# Fitting an antibody to a hydrophobic helix with an acidic rim

A patch of aliphatic side chains bordered by carboxylates poses an awkward chemical problem: a binder has to cover the hydrophobic surface without stranding nearby charges away from water. The target here, an acyl carrier protein from Eubacteriales, presented just such a site to an antibody Fv.

Target sequence: MDRNEILNKLREIFSDKLKIVSNPEMVNESTNLSTDYNIDSMKVISLIVELEELFGISIDSEDITIETLTEVGKLITFIENGK

Starting design: VH: QVQLVESGGGLVQPGGSLRLSCAASGFISGVSALSWVRQAPGKGLEWVSAIFGLTGAIYYADSVKGRFTISRDNSKNTLYLQMNSLRAEDTAVYYCARSRIGPLRSGAFDVWGQGTLVTVSS VL: QSALTQPASVSGSPGQSITISCTGTSSEVGGLDYVSWYQQHPGKAPKLMIYGVSNRPSGVSNRFSGSKSGNTASLTISGLQAGDEADYYCSSVLNNYLEVVFGTGTKVEIK

Folding the sequences together gives this model.
């Protein structure tokens, strides 16, 4: 799955599932969910659940950080590596 | 591989305070939630409080809100429960328990300590 | 916060199957798939037997199975053995994924 496919699936999660983004086309690899969209702790938890379900990955590693989950470029790289 | 060991239980008078510790060994990921769960003698399990590793989000049961404070020291891999204004109904074995956020497994405690007894009695 | 409702006790004979019910609200049980079941022997910490309604952790016998219909989850123990005599608790997580509600507990007796 290439980075654009991952980005489009993340746009759907942010807009349709988490409802933290009203215009998903504005989301790109430089987007930060914390500063640009004020994601809160409950939405971070929901994000983790949605990511594992959609991408079939495990987000249970020592190198996972809040920055990895909220910085879209870093999140795409994390998903791309299959973690 | 993950082990949890509670300590700090004992006898305390009503209105007193006590701090419980839960020492974790092994890897506790940031997507883990650590909880306190208590069980009064001869009674069922009651969830008390949880803290989420990655964000530090904290929740309390209504029965302890305002009196108990959960906290975590990541450098010591230790969970705490500060219990103030203790009442007789707080008498219980207190367990530390781990769950992992994820599909189907959120709120499922797959690791438990052996518990520490808190007795609140005049 | 109210406990999920379980029968106080269930009994069965060696080799039989029994089922323990766990009933809550749509927000606790019916609308989410986060029901867990725990076995607790006297003086011991609980042990996770089922999570996510029907999933067994590694090391749990396939004699234990879980299901859900509407607002009622069920734990079935087949081929009852003496070691199954214990207290059993269901639980669910609320929609914030951190707050947990336990059931009232069921004592399983082998007769």

Residues are numbered sequentially along each chain, not by an antibody scheme. HC and LC mark the binder's heavy and light chains, and residues without a prefix belong to the target. All structures and binding changes came from computation, not from laboratory measurement.

The starting design lay across a helix carrying I45, I48 and V49, and reached the acidic E52 and E53 and the loop around D60. Each trial was built on, and compared with, the best design so far, called the parent.

## 1. HC S106A

HC S106, in CDR-H3, only grazed V49. The alanine variant, set against the parent, was predicted to be an equivalent binder and was not kept. Alanine made no lasting contact with the target, and the serine hydroxyl had apparently contributed little.

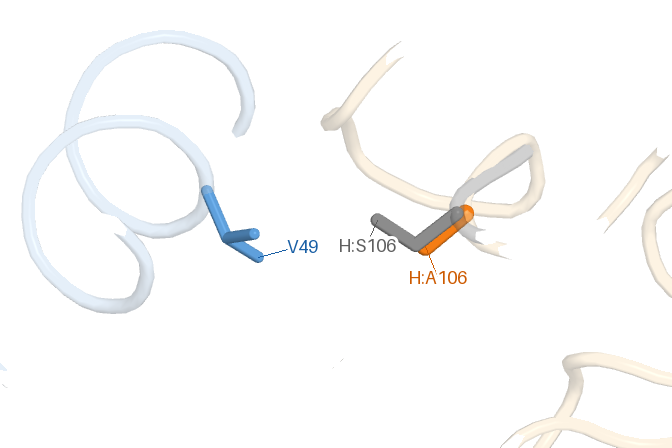
HC S106A near V49, with the old side chain in gray, the new one in orange and target residues in blue. Throughout, dashed lines are the polar contacts of just the one model drawn; some don't hold up in repeat predictions, and the text doesn't count them.

## 2. HC F52T

HC F52, in CDR-H2, rested against I45 and I48. With threonine installed, the design was predicted to be a far inferior binder. The model could not place this variant on the target with confidence. A short, partly polar side chain presumably could not replace the ring's broad cover of the isoleucines.

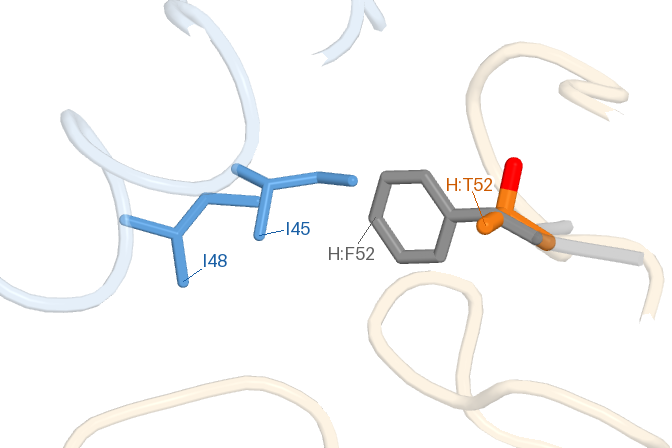
HC F52T overlaid on the parent's pose, with I45 and I48.

## 3. HC G30K

HC G30, in CDR-H1, had no consistent contact with the target. Against the parent, the lysine variant won on predicted affinity and became the new parent. HC K30 lay against I64 and hydrogen-bonded to its backbone, while HC F27 let go of S61. Lysine probably suited this loop because its hydrocarbon stem could cover a nonpolar side chain while its amine reached a carbonyl.

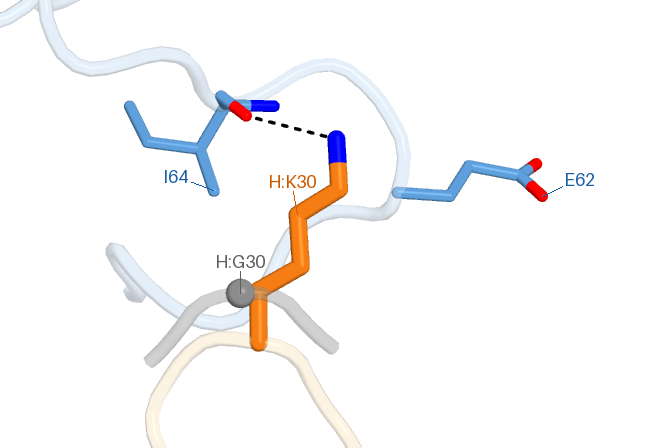
HC G30K beside E62 and I64.

## 4. LC Y97F

LC Y97, in CDR-L3, lay along I45, S46 and V49. Modelled binding was impaired by the change to phenylalanine. The new ring touched the same residues, and HC V31 even picked up I48, so the contacts did not explain the loss. The hydroxyl may have mattered, though no hydrogen bond from it to the target was seen.

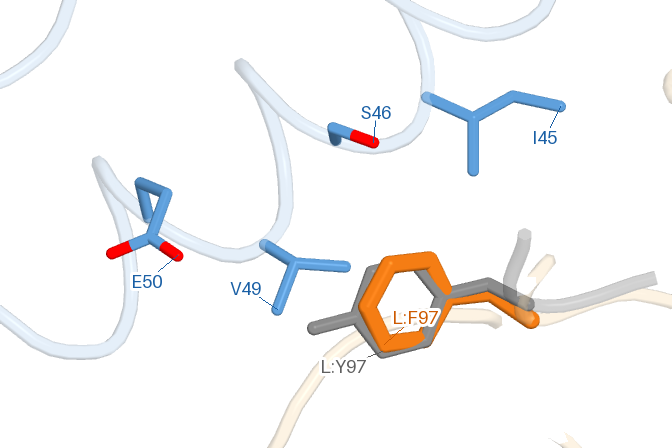
LC Y97F with I45, S46, V49 and E50.

## 5. HC S29K

HC S29, in CDR-H1, hydrogen-bonded to D60. Per the model, lysine probably left recognition of the target intact, and the parent stayed. HC K29 leaned on D60 and formed a salt bridge with it, and HC L54 gained contact with I64. Ordering and partly desolvating a flexible lysine may have cost as much as the ion pair returned.

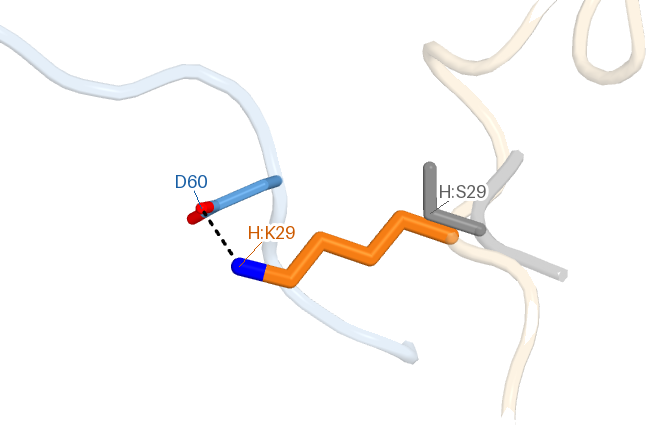
HC S29K next to D60.

## 6. LC N95F

LC N95, in CDR-L3, just brushed S46. The phenylalanine variant was computed to bind about as well as the parent and was not carried forward. Its ring found no stable partner on the target, so the added hydrophobic surface seemed to have nothing to bury against.

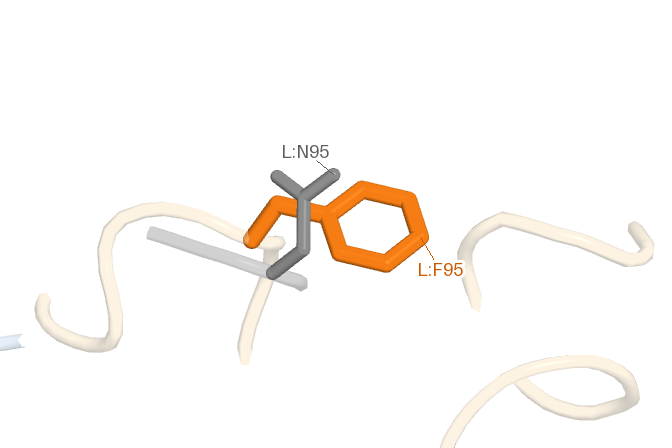
LC N95F, with no target residue near enough to be drawn.

## 7. HC F52W

Here tryptophan replaced the phenylalanine covering I45 and I48. With it installed, the design was expected to be an inferior binder. The indole kept both isoleucines and added V44, and HC T55 gained a hydrogen bond to S41. However, HC K30 lost its bond to the I64 backbone and LC Y97 left S46, suggesting that the larger ring fitted only by displacing other parts of the interface.

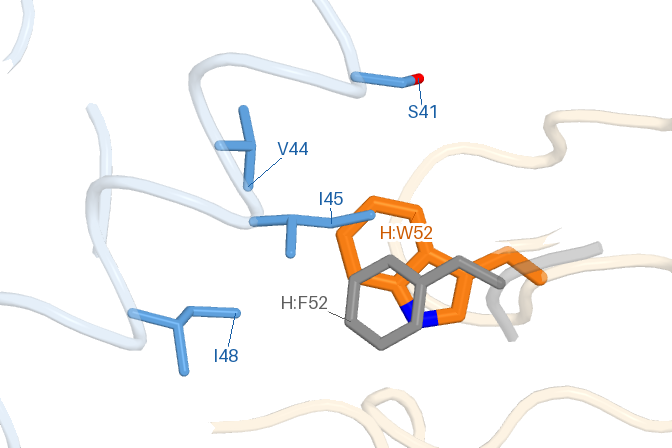
HC F52W among S41, V44, I45 and I48.

## 8. HC G53V and HC P103R

HC G53, in CDR-H2, made no regular target contact, while HC P103, in CDR-H3, sat against V49, E52 and E53. The double mutant came out ahead on predicted affinity and became the parent. HC V53 still stood clear of the target. HC R103 gave up V49 but lay along E52 and E53, with a backbone hydrogen bond to E52, and LC Y34 gained a hydrogen bond to E53.

Replacing proline frees a backbone NH, and arginine complements an acidic surface, although no salt bridge appeared here. Valine might equally have helped by stiffening its loop, so neither mutation could take the credit alone.

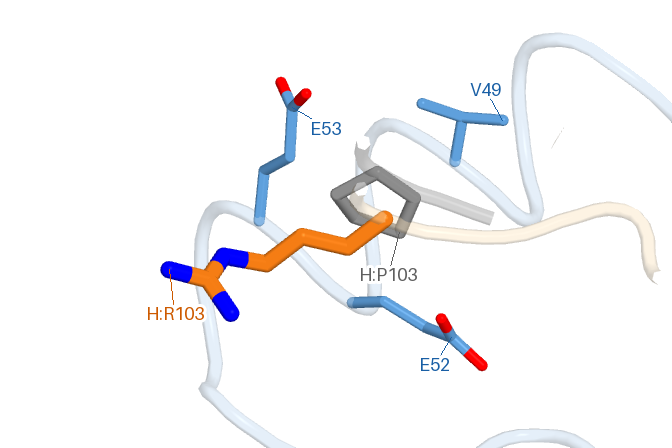
HC P103R with V49, E52 and E53.

## 9. HC F52L

Leucine took the place of the HC F52 ring over I45 and I48. Predicted binding was impaired. HC L52 reached only I45, HC K30 lost its hydrogen bond to I64, and HC A57 came off S41. E52 switched its salt bridge from HC R100 to HC R105. Despite new contacts from HC F27 and HC T55, hydrophobicity alone seemed insufficient without the ring's reach and shape.

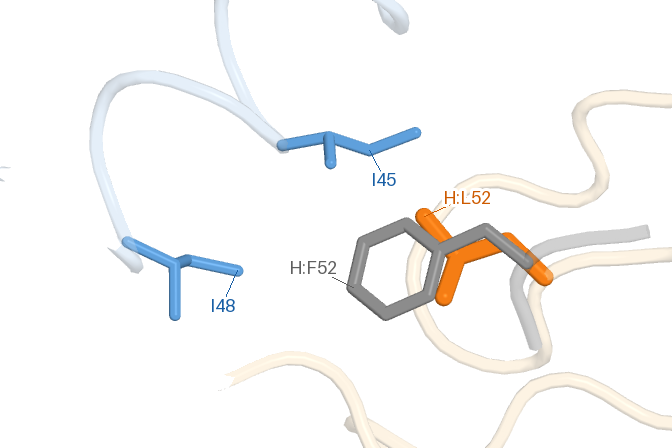
HC F52L facing I45 and I48.

## 10. HC R100D

HC R100, in CDR-H3, formed salt bridges with E52 and D60 and hydrogen-bonded to S58. Per the model, aspartate probably impaired recognition severely. HC D100 held no contact with the target, and HC S29 lost its bond to D60 too. The reversal removed a link between acidic groups and put a like charge near them, which likely repelled the loop.

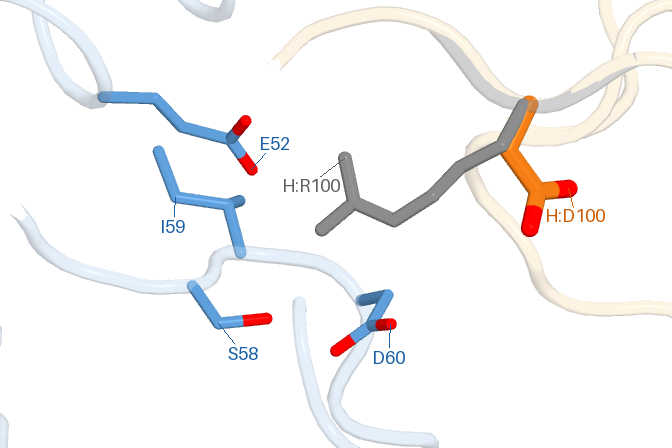
HC R100D with E52, S58, I59 and D60.

## 11. HC K30M and HC L54Y

HC K30 touched I64 and bonded to its backbone, and HC L54, in CDR-H2, nestled against T65 and I66. This variant was predicted to be a much weaker binder than the parent. Methionine kept the I64 contact but not the hydrogen bond. Tyrosine reached V44, I66 and L69 and bonded to the I66 backbone, but HC T55 lost I66, HC A57 lost S41 and HC R100 lost S58. The missing amine, the bulkier ring or both could have been responsible.

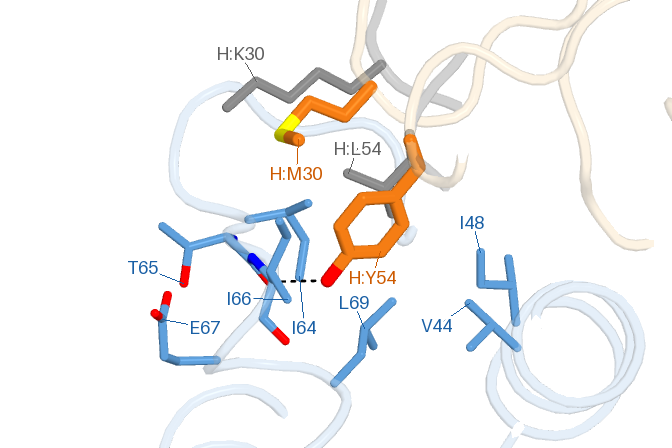
HC L54Y and HC K30M with V44, I48, I64, T65, I66, E67 and L69.

## 12. HC Y59L

HC Y59, in CDR-H2, leaned against M42. With leucine installed, the design was predicted to be a superior binder, and it became the parent. HC L59 retained M42, and HC T55 gained a hydrogen bond to the S41 backbone. The smaller aliphatic side chain may have let the loop settle more snugly onto this end of the helix.

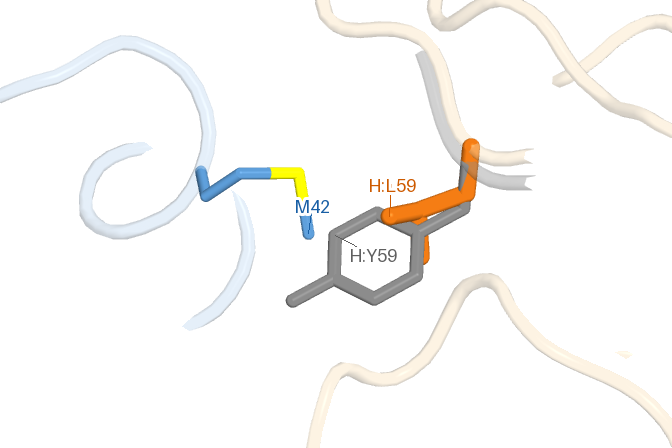
HC Y59L against M42.

## 13. HC L54R

HC L54 still rested on T65 and I66. Against the parent, the arginine variant lost heavily on computed affinity. HC R54 touched I66 and hydrogen-bonded to the I64 backbone, but HC K30 lost I64 entirely and HC T55 lost I66. Arginine appeared to take over the lysine's partner while bringing charge onto a largely nonpolar patch. Both larger residues tried here coincided with HC T55 leaving I66, which hinted at crowding.

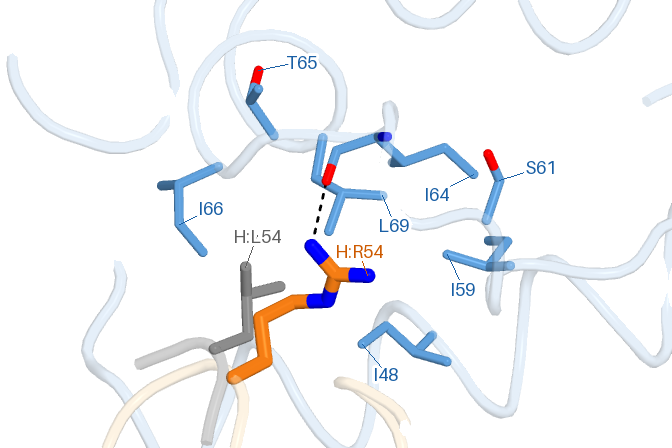
HC L54R with I48, I59, S61, I64, T65, I66 and L69.

## 14. HC T55S and LC Y97D

HC T55, in CDR-H2, bonded to the S41 backbone and touched S41, V44 and I66, while LC Y97 covered S46 and V49. Modelled binding was greatly impaired by the pair. Serine kept the hydrogen bond but traded V44 and I66 for I45. Aspartate only skimmed M42, HC F52 lost I48 and LC N96 lost M42. Both mutations removed nonpolar surface, and one added negative charge facing an acidic protein, but their shares of the loss could not be separated.

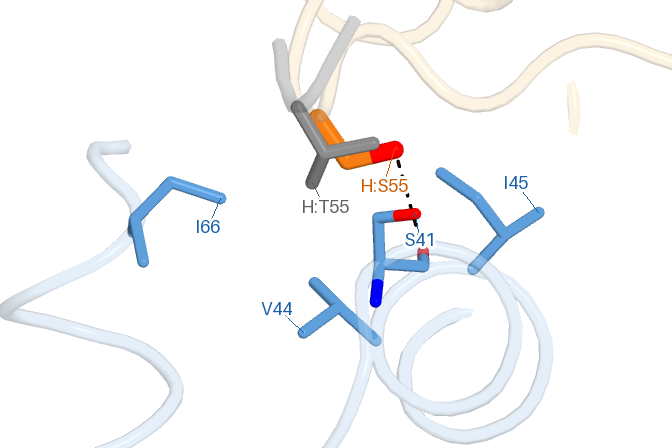
HC T55S with S41, V44, I45 and I66.

## 15. HC K30R

HC K30 lay on I64 and hydrogen-bonded to its backbone. The model suggested that arginine probably left recognition unchanged, so lysine stayed. HC R30 preserved both interactions and also bonded to the E62 backbone, while HC R100 gained packing against D60. Either long, basic donor seemed to serve, and the extra contacts brought no evident benefit.

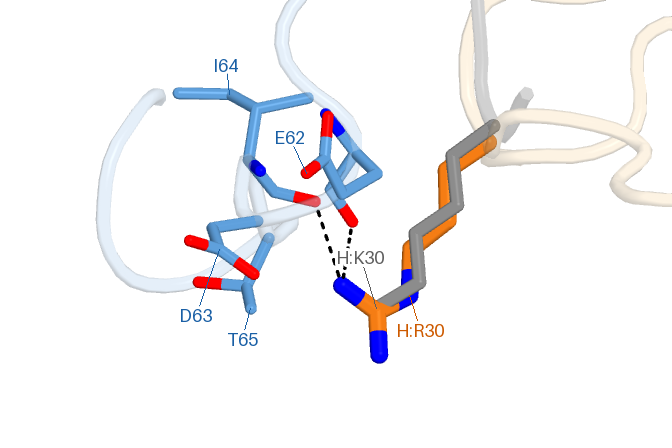
HC K30R along E62, D63, I64 and T65.

## 16. LC Y97R

LC Y97 sat over S46 and V49. The arginine variant was predicted to be a weaker binder than the parent. It kept V49 and formed a salt bridge with E53, but left S46. HC F52 shifted from I48 toward M42, HC S29 lost its bond to D60, and HC L54 lost T65. The new ion pair apparently did not make up for the altered seating.

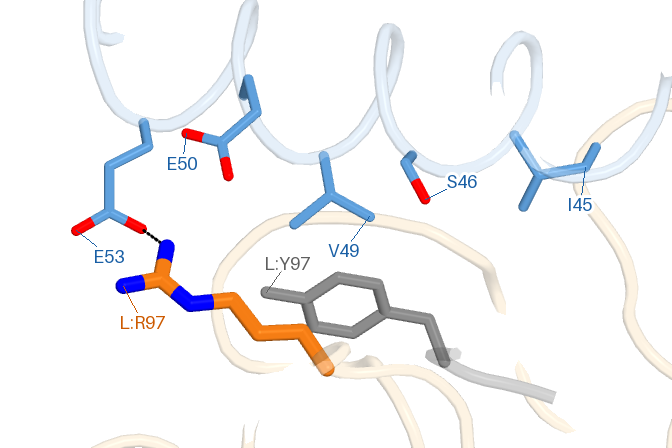
LC Y97R with I45, S46, V49, E50 and E53.

## 17. HC F52M and HC G102V

HC F52 spanned I45 and I48, and HC G102, in CDR-H3, lightly touched V49 and E52. With both mutations installed, the design was expected to be an inferior binder. Methionine, like leucine, reached only I45, and valine pressed against D60. HC R100 lost its bonds to E52 and S58, and HC T55 its bond to S41. Poorer cover of the helix and a distorted CDR-H3 were both plausible causes.

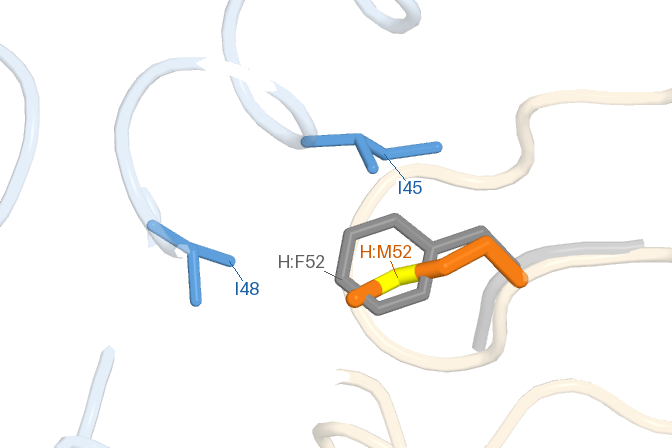
HC F52M beside I45 and I48.

## 18. HC I101F and HC G102N

HC I101, in CDR-H3, fitted against I45 and I48, and HC G102 grazed V49 and E52. The double mutant fell far behind the parent on predicted affinity. Phenylalanine held only I45, asparagine scarcely met E52 and D60, and HC L54 lost T65. HC R100 again lost E52 and S58. That had now happened with both replacements of HC G102, hinting that glycine helped position the arginine, though neither was tested alone.

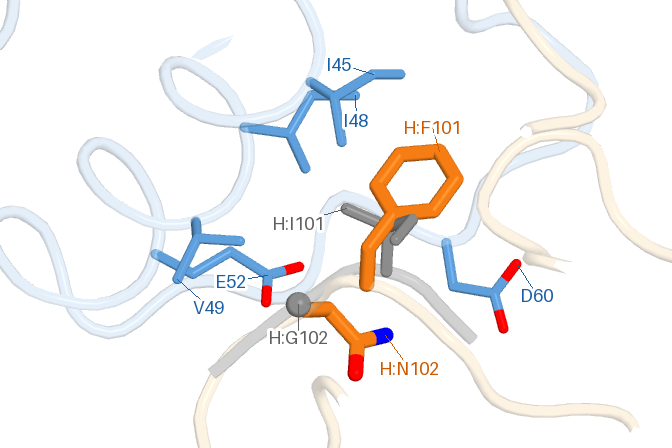
HC I101F and HC G102N with I45, I48, V49, E52 and D60.

## The resulting design and the target's preferences

The best design came from trial 12 and carried HC G30K, G53V, Y59L and P103R. Its interface was modelled with confidence, and it was predicted to bind far better than the starting design.

Final design: VH: QVQLVESGGGLVQPGGSLRLSCAASGFISKVSALSWVRQAPGKGLEWVSAIFVLTGAILYADSVKGRFTISRDNSKNTLYLQMNSLRAEDTAVYYCARSRIGRLRSGAFDVWGQGTLVTVSS VL: QSALTQPASVSGSPGQSITISCTGTSSEVGGLDYVSWYQQHPGKAPKLMIYGVSNRPSGVSNRFSGSKSGNTASLTISGLQAGDEADYYCSSVLNNYLEVVFGTGTKVEIK

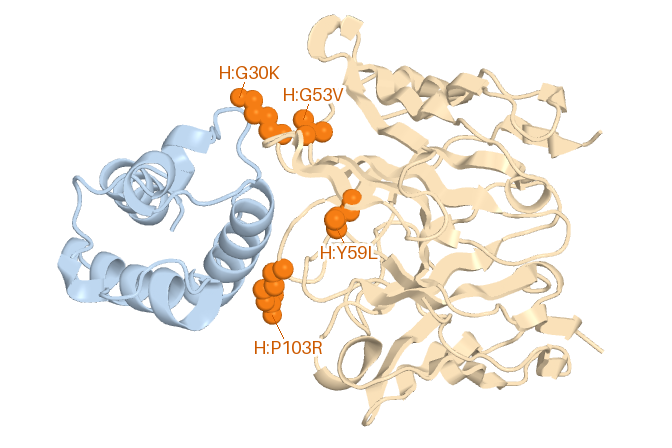
The final complex, with the target in pale blue, the binder in pale orange and side chains that differ from the start as orange spheres.

The predictions favored a closely fitted nonpolar center. I45 and I48 were covered by HC F52 and HC I101, with phenylalanine preferred to both smaller and larger residues at HC 52. Around them, the model favored tyrosine at LC 97 over S46 and V49, leucine at HC 54 against T65 and I66, and leucine at HC 59 on M42. HC T55 supplied both a hydrogen bond to S41 and nonpolar contact with V44 and I66.

At the rim, the predictions favored well-placed basic donors: arginine at HC 100 linking E52 and D60, and lysine or arginine at HC 30 reaching the I64 backbone. Serine sufficed at HC 29, and HC R103 was supported only in combination with HC V53.

The changes to avoid, on these predictions, were acid at HC 100, charge in place of the packing residues at HC 54 and LC 97, and, more tentatively, a side chain at HC 102. An added salt bridge or hydrogen bond was no guarantee of predicted improvement, least of all when it disturbed the hold on I48, the I64 backbone or E52.